# Design review: a minibinder for Xylella fastidiosa uL10

The target is large ribosomal subunit protein uL10 from Xylella fastidiosa. The site is mostly helical and rich in leucine and alanine, bordered by strands and loops that include polar groups.

Target sequence: MALNIFQKQEVVEELAGVATKAHSLIVAEYAGITVSQMTAMRKQARESGVYLKVVKNKLAARALGDTEYAVIKEKLIGPLLYAFSLEDPGAAGRLIKEFSKKHDKLKSKTVSLGGVLYPAGHVDVLASLPTRLQALAMLARVLSEPVTLFARAIKAVADDKSETVAVSAPEASQA

Starting design, a 78-residue minibinder with three helices: MSEEERRAIRRAERFIARAARAVLALRRMKDKGRRKRYIRALLRILDRKEREYKRLGLMKYPFMVIYLKKNLREIMAR

Predicted complex (target, then binder):
Amino acid sequence: MALNIFQKQEVVEELAGVATKAHSLIVAEYAGITVSQMTAMRKQARESGVYLKVVKNKLAARALGDTEYAVIKEKLIGPLLYAFSLEDPGAAGRLIKEFSKKHDKLKSKTVSLGGVLYPAGHVDVLASLPTRLQALAMLARVLSEPVTLFARAIKAVADDKSETVAVSAPEASQA
Amino acid sequence: MSEEERRAIRRAERFIARAARAVLALRRMKDKGRRKRYIRALLRILDRKEREYKRLGLMKYPFMVIYLKKNLREIMAR
């Protein structure tokens, strides 16, 4: 029996709620993946902070239409798997990359974050991201400053004129 | 990888580290009015850096910027 109107609305609401919290989305083709392989993937997804769901494309389009993931609408062809990274921006990327290596029937179709679509190959880029905001803070040595100096810190970040990289020199540094 | 590209990467990592520290500090700021002003300013800077890093082909760093922006929007919504 197909989903009734209430069951369809429940799926739409669940997916929309997940999307508002998620840092990234990967859409993948899963035709040819066995039930046991899918069960293993769902288990690992739960353990790694990935929301993993097979959803009819029309329901996904309804759920995501008012979210930053609405851009995926043009890619919703065929049976698709949806993987959202919840706390860790790269979690879905690592999950899909790992399973795609072991199971060639799992094929990434697109990646989305920041309201933009990216090619399937960007799964690797997403998988390489640091897992936490604190890890980003440690990418380079910078001094901690009091809150009262915060405006100066923001200007210094934007200005970055002490760097000798001509290609990315900010226009503000001319003042 | 070229020397110019390496310099761009080091500059991007310095910016990201500074921006991330700013986001962490803004989480702890109690003055909501000042916090909102700083968040708006930082979001404008982050928008510019995202475009810059995309143009330079540094796709890892645009994704990091997007993550920073999402954190800032969450703080502002409180």

None of these binders has been made or assayed, so all structures and outcomes are computed. Each variant modifies the working design, meaning the best so far. Residues belong to the binder unless assigned to the target.

## Variant 1

If the binder is given Phe15→Leu + Leu26→Tyr + Leu68→Gly, it is predicted to bind far worse. Of the original residues, only Leu68 in helix 3 has a steady partner, target Leu136. Glycine removes that side chain and may loosen the helix, but the variant has no reliable pose to confirm this.

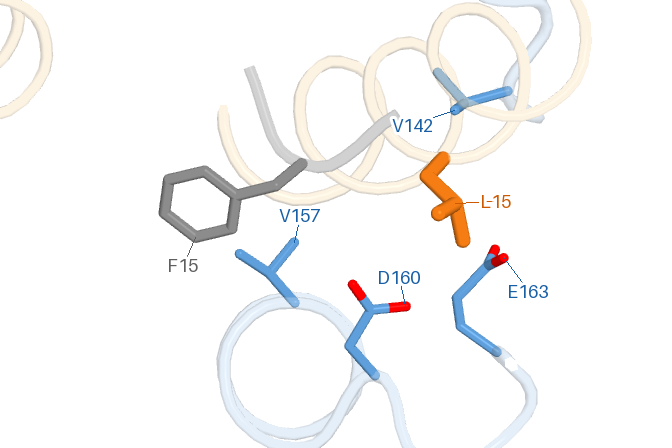
Phe15→Leu overlaid on the earlier pose, with the old side chain gray, the new one orange, and target Val142, Val157, Asp160 and Glu163 blue. These views use one predicted model apiece and draw its polar contacts as dashes; some don't hold up in repeat predictions, and the text doesn't count them.

## Variant 2

Phe15→Val + Ile45→Phe + Tyr67→Ala gives a large predicted affinity loss. Ile45 in helix 2 originally meets target Ile154, while Tyr67 in helix 3 lies against target His23, Pro89, Leu133 and Leu136. Alanine probably cannot fill the ring's space, though the pose is uncertain and the mutations' effects cannot be separated.

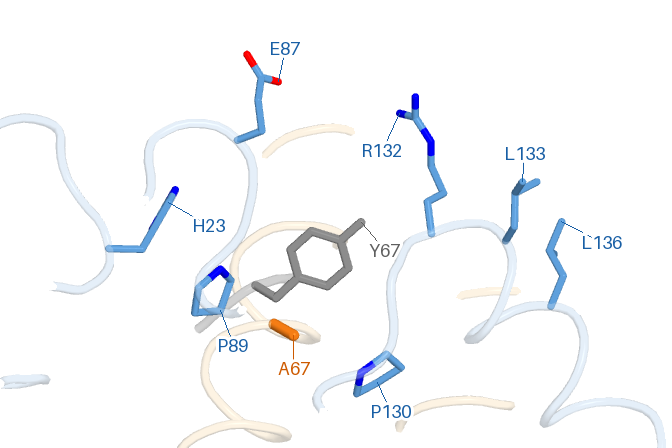
Tyr67→Ala beside target His23, Pro89, Leu133 and Leu136.

## Variant 3

With Asn71→His, the binder is predicted to hold the target more loosely. This helix 3 position goes from grazing target Leu133 to resting against it, while Lys70 loses its hydrogen bond to the backbone of target Thr20. A polar ring may suit the leucine poorly, but the contacts do not clearly explain the loss.

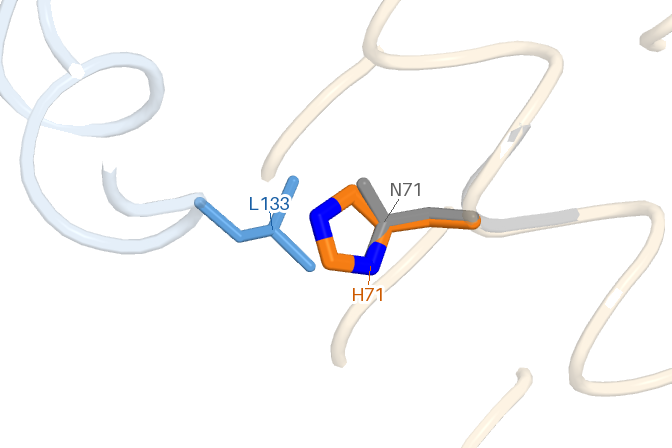
Asn71→His beside target Leu133, with the old binder overlaid on the new pose.

## Variant 4

According to the model, Glu13→Ala + Arg48→Glu + Tyr67→Phe likely diminishes binding. The mutations shorten a helix 1 side chain touching target Leu139, reverse a charge with no steady partner, and remove the Tyr67 hydroxyl. No dependable pose shows which matters.

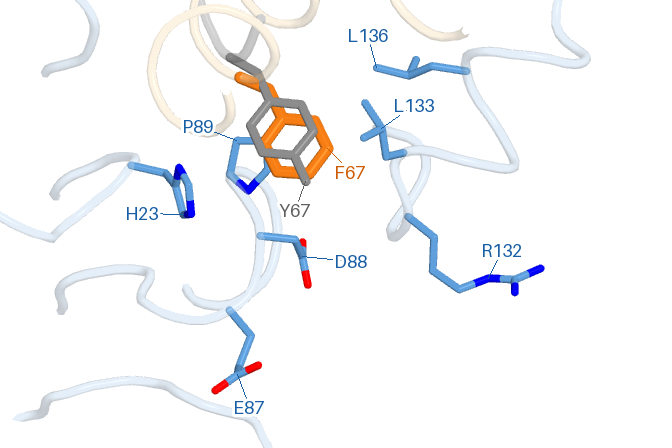
Tyr67→Phe beside target His23, Pro89, Leu133 and Leu136.

## Variant 5

Assuming the binder acquires Lys54→Arg + Asn71→Leu + Glu74→Arg, the complex is expected to be more stable. All three positions start with little or no contact. Arg54 in helix 2 now hydrogen-bonds to target Tyr118, and Leu71 gives target Leu133 a nonpolar partner. Arg74 in helix 3 hydrogen-bonds to target His23 and the backbone of target Lys21 and Leu86, plausibly helped by arginine's reach and multiple donors.

Lys70 loses its bond to target Thr20 here too, so that bond appears dispensable. No single mutation can take the credit, and all three enter the working design.

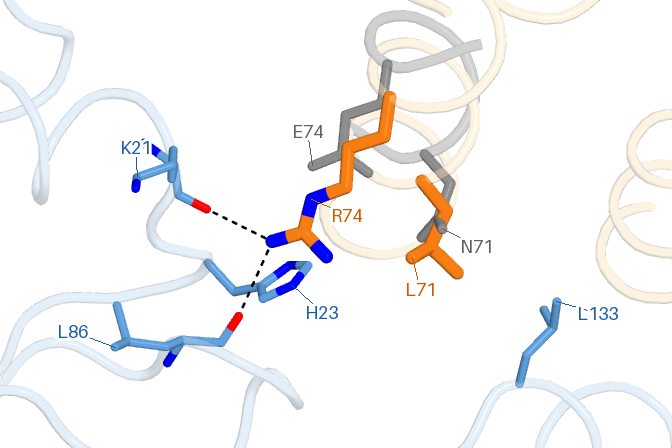
Glu74→Arg + Asn71→Leu with target Lys21, His23, Leu86 and Leu133.

## Variant 6

Phe63→Ile yields a far looser predicted binder. The helix 3 phenylalanine sits among target Leu113, Tyr118, His122, Val125, Leu126 and Leu129, and the variant cannot be placed reliably. Isoleucine is also nonpolar, so the pocket probably needs the ring's size and flat shape.

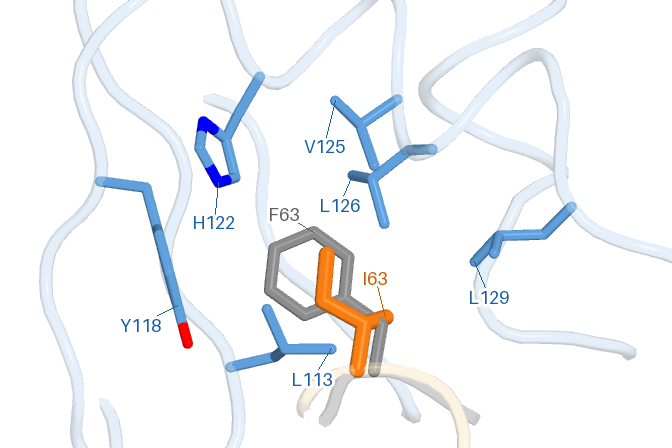
Phe63→Ile among target Leu113, Tyr118, His122, Val125, Leu126 and Leu129.

## Variant 7

Given Tyr38→Ile + Ala41→Arg + Leu71→His, the binder is predicted to bind worse. Positions 38 and 41 in helix 2 lose their hold around target Ile154, and the pose shifts. His71 still meets target Leu133. A long, charged arginine may fit poorly on alanine's nonpolar patch, although any of the mutations could contribute.

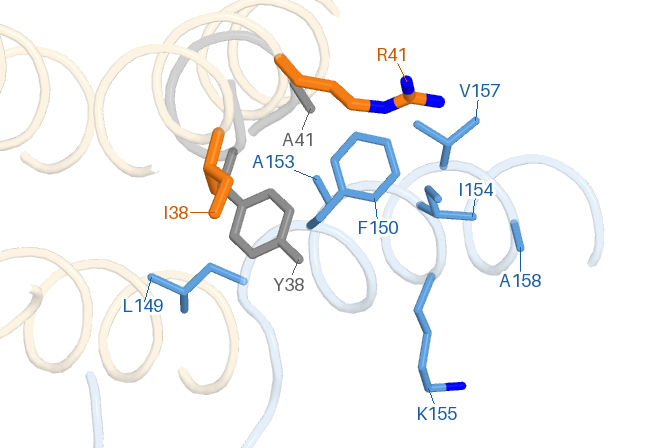
Ala41→Arg + Tyr38→Ile near target Phe150, Ile154, Lys155, Val157 and Ala158.

## Variant 8

Arg27→Ile + Arg44→Phe + Met59→Ser brings a large drop in predicted affinity. Phenylalanine cannot replace the hydrogen bond from Arg44 to the backbone of target Val157, and serine is probably too short to cover target Tyr118 and His122 as Met59 does. Arg27 only brushes target Leu133. With no trustworthy pose, the cause stays open.

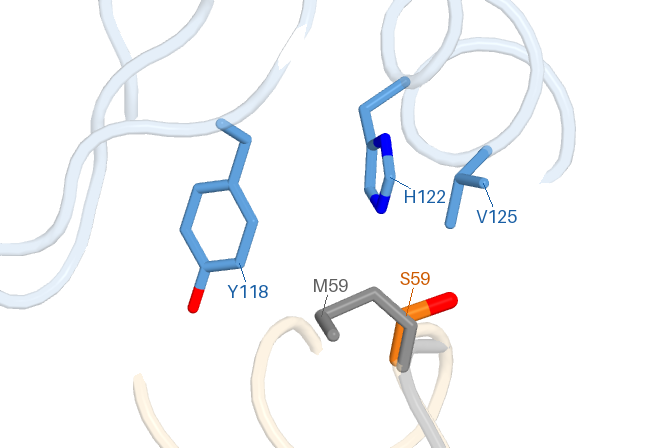
Met59→Ser overlaid on the earlier pose, near target Tyr118, His122 and Val125.

## Variant 9

Once it carries Pro62→His, the binder is predicted to bind far more tightly. Proline in helix 3 has no steady partner, whereas histidine lies against target Tyr118 and hydrogen-bonds to it, taking over from Arg54. Met59 also reaches target Val125, and Tyr67 gains a hydrogen bond to the backbone of target Leu133. The polar ring plausibly suits tyrosine, and removing proline may also steady the helix. This becomes the working design.

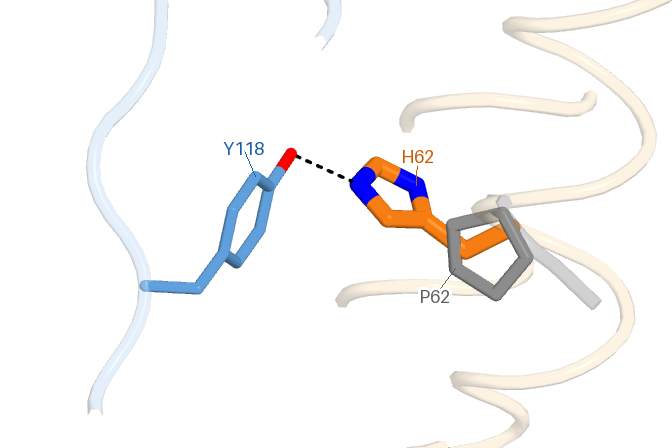
Pro62→His beside target Tyr118.

## Variant 10

The model suggests that Ala20→Met + Leu26→Ile + Ile66→Leu weakens binding. Ala20 in helix 1 fits against target Leu136 and Ala137, while methionine meets target Ala135, Met138 and Leu139 in a shifted pose. Its bulk may displace the helix. Position 66 also loses target Gly114, and position 26 still has no steady partner.

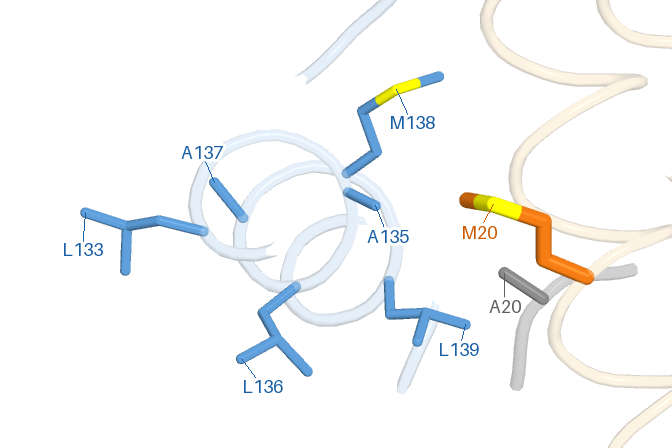
Ala20→Met near target Ala135, Leu136, Ala137, Met138 and Leu139.

## Variant 11

If the binder acquires Tyr38→Ile, the modelled complex is about as stable as before. Tyr38 has no steady contact in the current working design. Isoleucine reaches target Ala151, but Tyr67 loses its hydrogen bond, and these changes may cancel. The mutation is not kept.

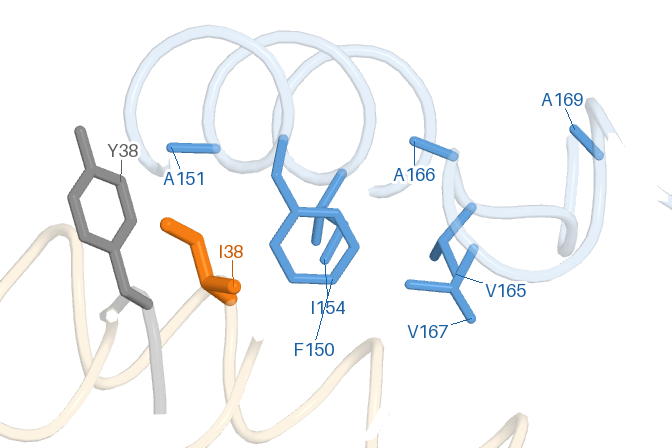
Tyr38→Ile near target Phe150, Ala151 and Ile154.

## Variant 12

Ala41→Val yields predicted binding roughly equivalent to the working design's. Valine keeps target Ile154 and adds target Val157 and Ala158, while Arg44 forms a salt bridge with target Glu163. A slightly larger nonpolar group seems tolerated, but the added contacts bring no clear benefit, and Ala41 stays.

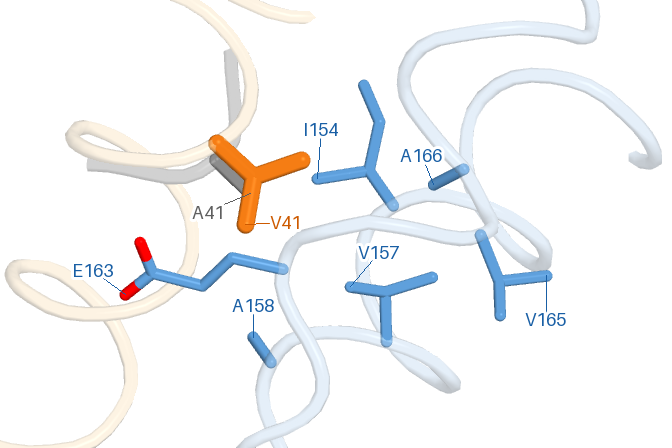
Ala41→Val near target Ile154, Val157, Ala158 and Glu163.

## Variant 13

A binder given Arg21→Met + Ala41→Leu + Arg48→Lys is expected to bind worse. Position 21 in helix 1 trades a hydrogen bond to the backbone of target Ala137 for contact with target Leu149. Position 41 leaves target Ile154, and Tyr67 loses its hydrogen bond. A new salt bridge from Lys48 to target Asp160 apparently fails to compensate.

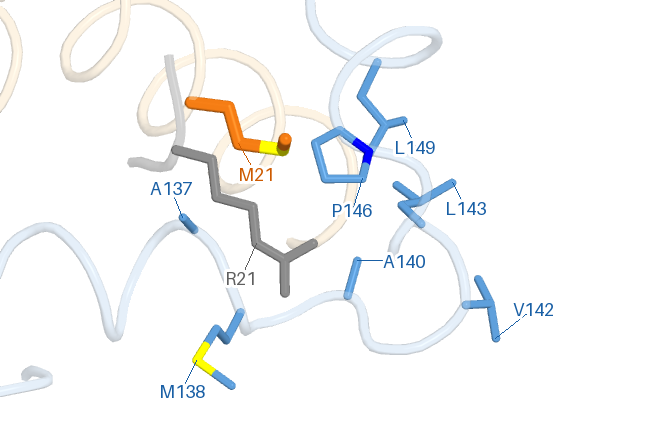
Arg21→Met near target Ala137, Val142 and Leu149.

## Variant 14

For Ile16→Phe + Arg44→Glu + Arg54→Leu, the prediction is a large affinity loss. Ile16 in helix 1 rests on target Leu136 and Leu139, whereas phenylalanine only skims the former and the binder moves. Positions 44 and 54 lose marginal contacts. The ring may fit poorly, though removing two positive charges could also matter.

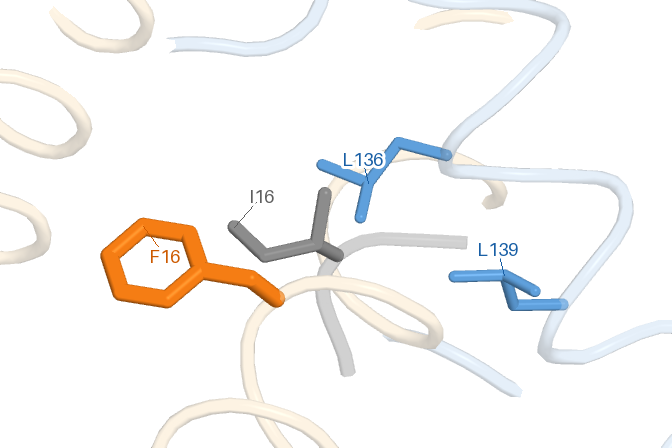
Ile16→Phe beside target Leu136 and Leu139.

## Variant 15

With Ala22→Val + Tyr38→Ser + His62→Trp, the binder is expected to bind far more loosely. Larger side chains may disrupt the fit of Ala22 against target Phe150 and of His62 against target Tyr118, while Tyr38 has no steady contact to lose. The new pose is too uncertain to check this.

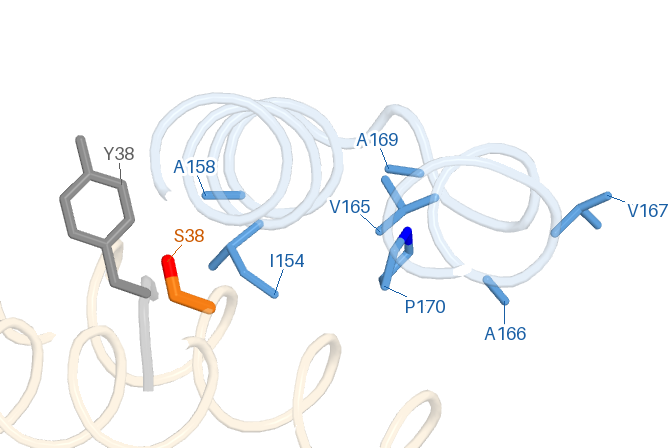
Tyr38→Ser near target Ile154, Ala158 and Val165.

## Variant 16

By the model's account, Tyr67→Phe alone likely diminishes binding. The ring still touches target His23, Pro89 and Leu136, but loses target Arg132 and the hydrogen bond to the backbone of target Leu133. The hydroxyl therefore seems useful, and its absence may explain part of variant 4.

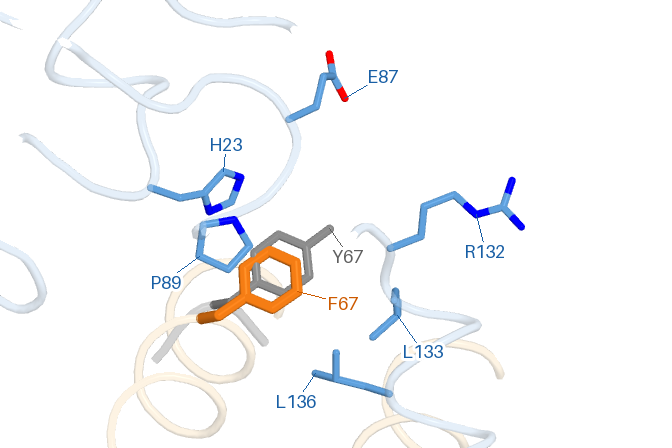
Tyr67→Phe among target His23, Pro89, Arg132, Leu133 and Leu136.

## Variant 17

Should the binder acquire Arg21→Tyr, the complex is predicted to be less stable. Tyrosine hydrogen-bonds to target Arg141 and touches target Val147, giving up arginine's bond to the backbone of target Ala137. Ile16, Ala17 and Val23 lose contacts as others form, suggesting that the rigid ring seats helix 1 less well.

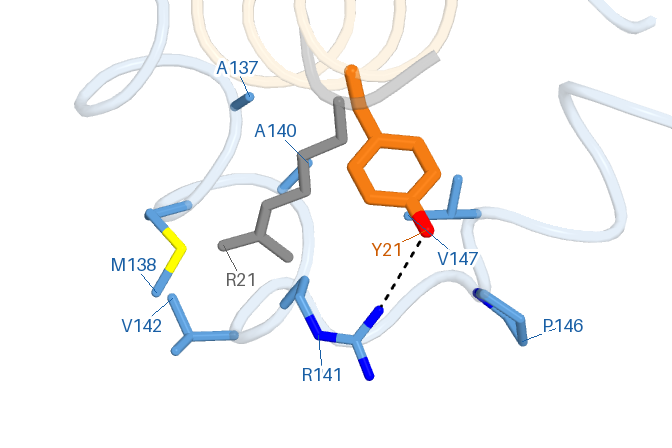
Arg21→Tyr near target Ala137, Arg141 and Val147.

## Variant 18

Arg74→Pro yields a looser binder in the model. The hydrogen bonds to target His23 and the backbone of target Lys21 disappear, and the pose changes. Proline cannot donate hydrogen bonds and may also distort helix 3.

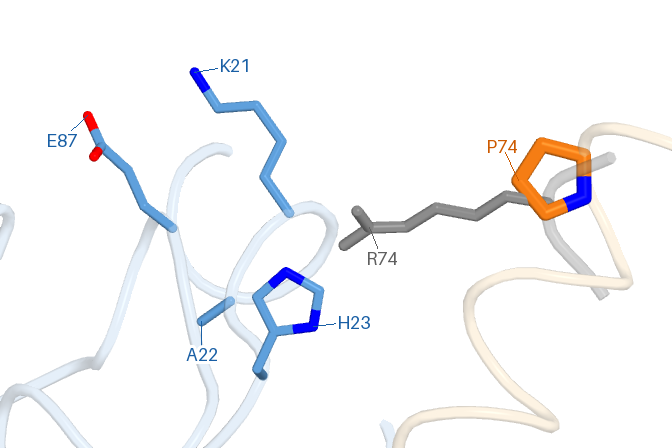
Arg74→Pro near target Lys21, Ala22, His23 and Glu87.

## What the predictions favor

The best design is variant 9, which carries Lys54→Arg + Pro62→His + Asn71→Leu + Glu74→Arg. It is predicted to bind far better than the starting design, with a confidently modelled interface.

Final sequence: MSEEERRAIRRAERFIARAARAVLALRRMKDKGRRKRYIRALLRILDRKEREYRRLGLMKYHFMVIYLKKLLRRIMAR

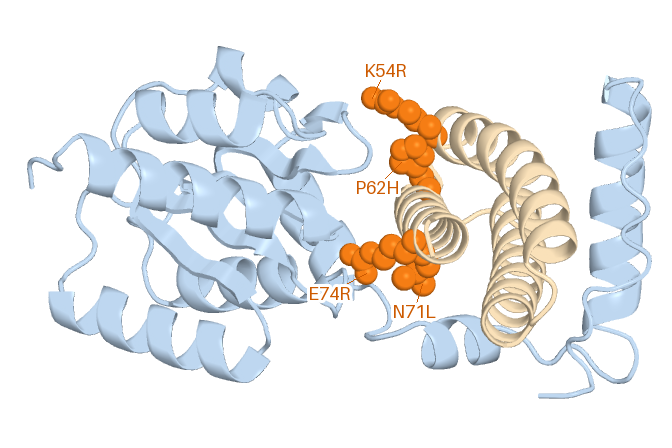
The final complex, with the target pale blue, the binder pale orange and side chains that differ from the start as orange spheres.

The predictions favor a nonpolar core with hydrogen bonds around its edge, carried largely by helix 3. Single mutations support phenylalanine at 63 in the pocket around target Val125, histidine at 62 against target Tyr118, tyrosine at 67 for its ring and hydroxyl, and arginine over proline at 74 beside target His23. Nonpolar Met59, Met64, Ile66, Leu68 and Leu71 complete this face, though their individual contributions are less certain.

On helix 1, the predictions favor Arg21 reaching the backbone of target Ala137 and, more tentatively, aliphatic Ile16 with small residues at 20 and 22. Helix 2 tolerates isoleucine at 38 or valine at 41 without clear gain. The predictions argue against trimming the aromatic anchors, crowding helix 1, introducing glycine or proline into helix 3, and assuming that added contacts mean tighter binding.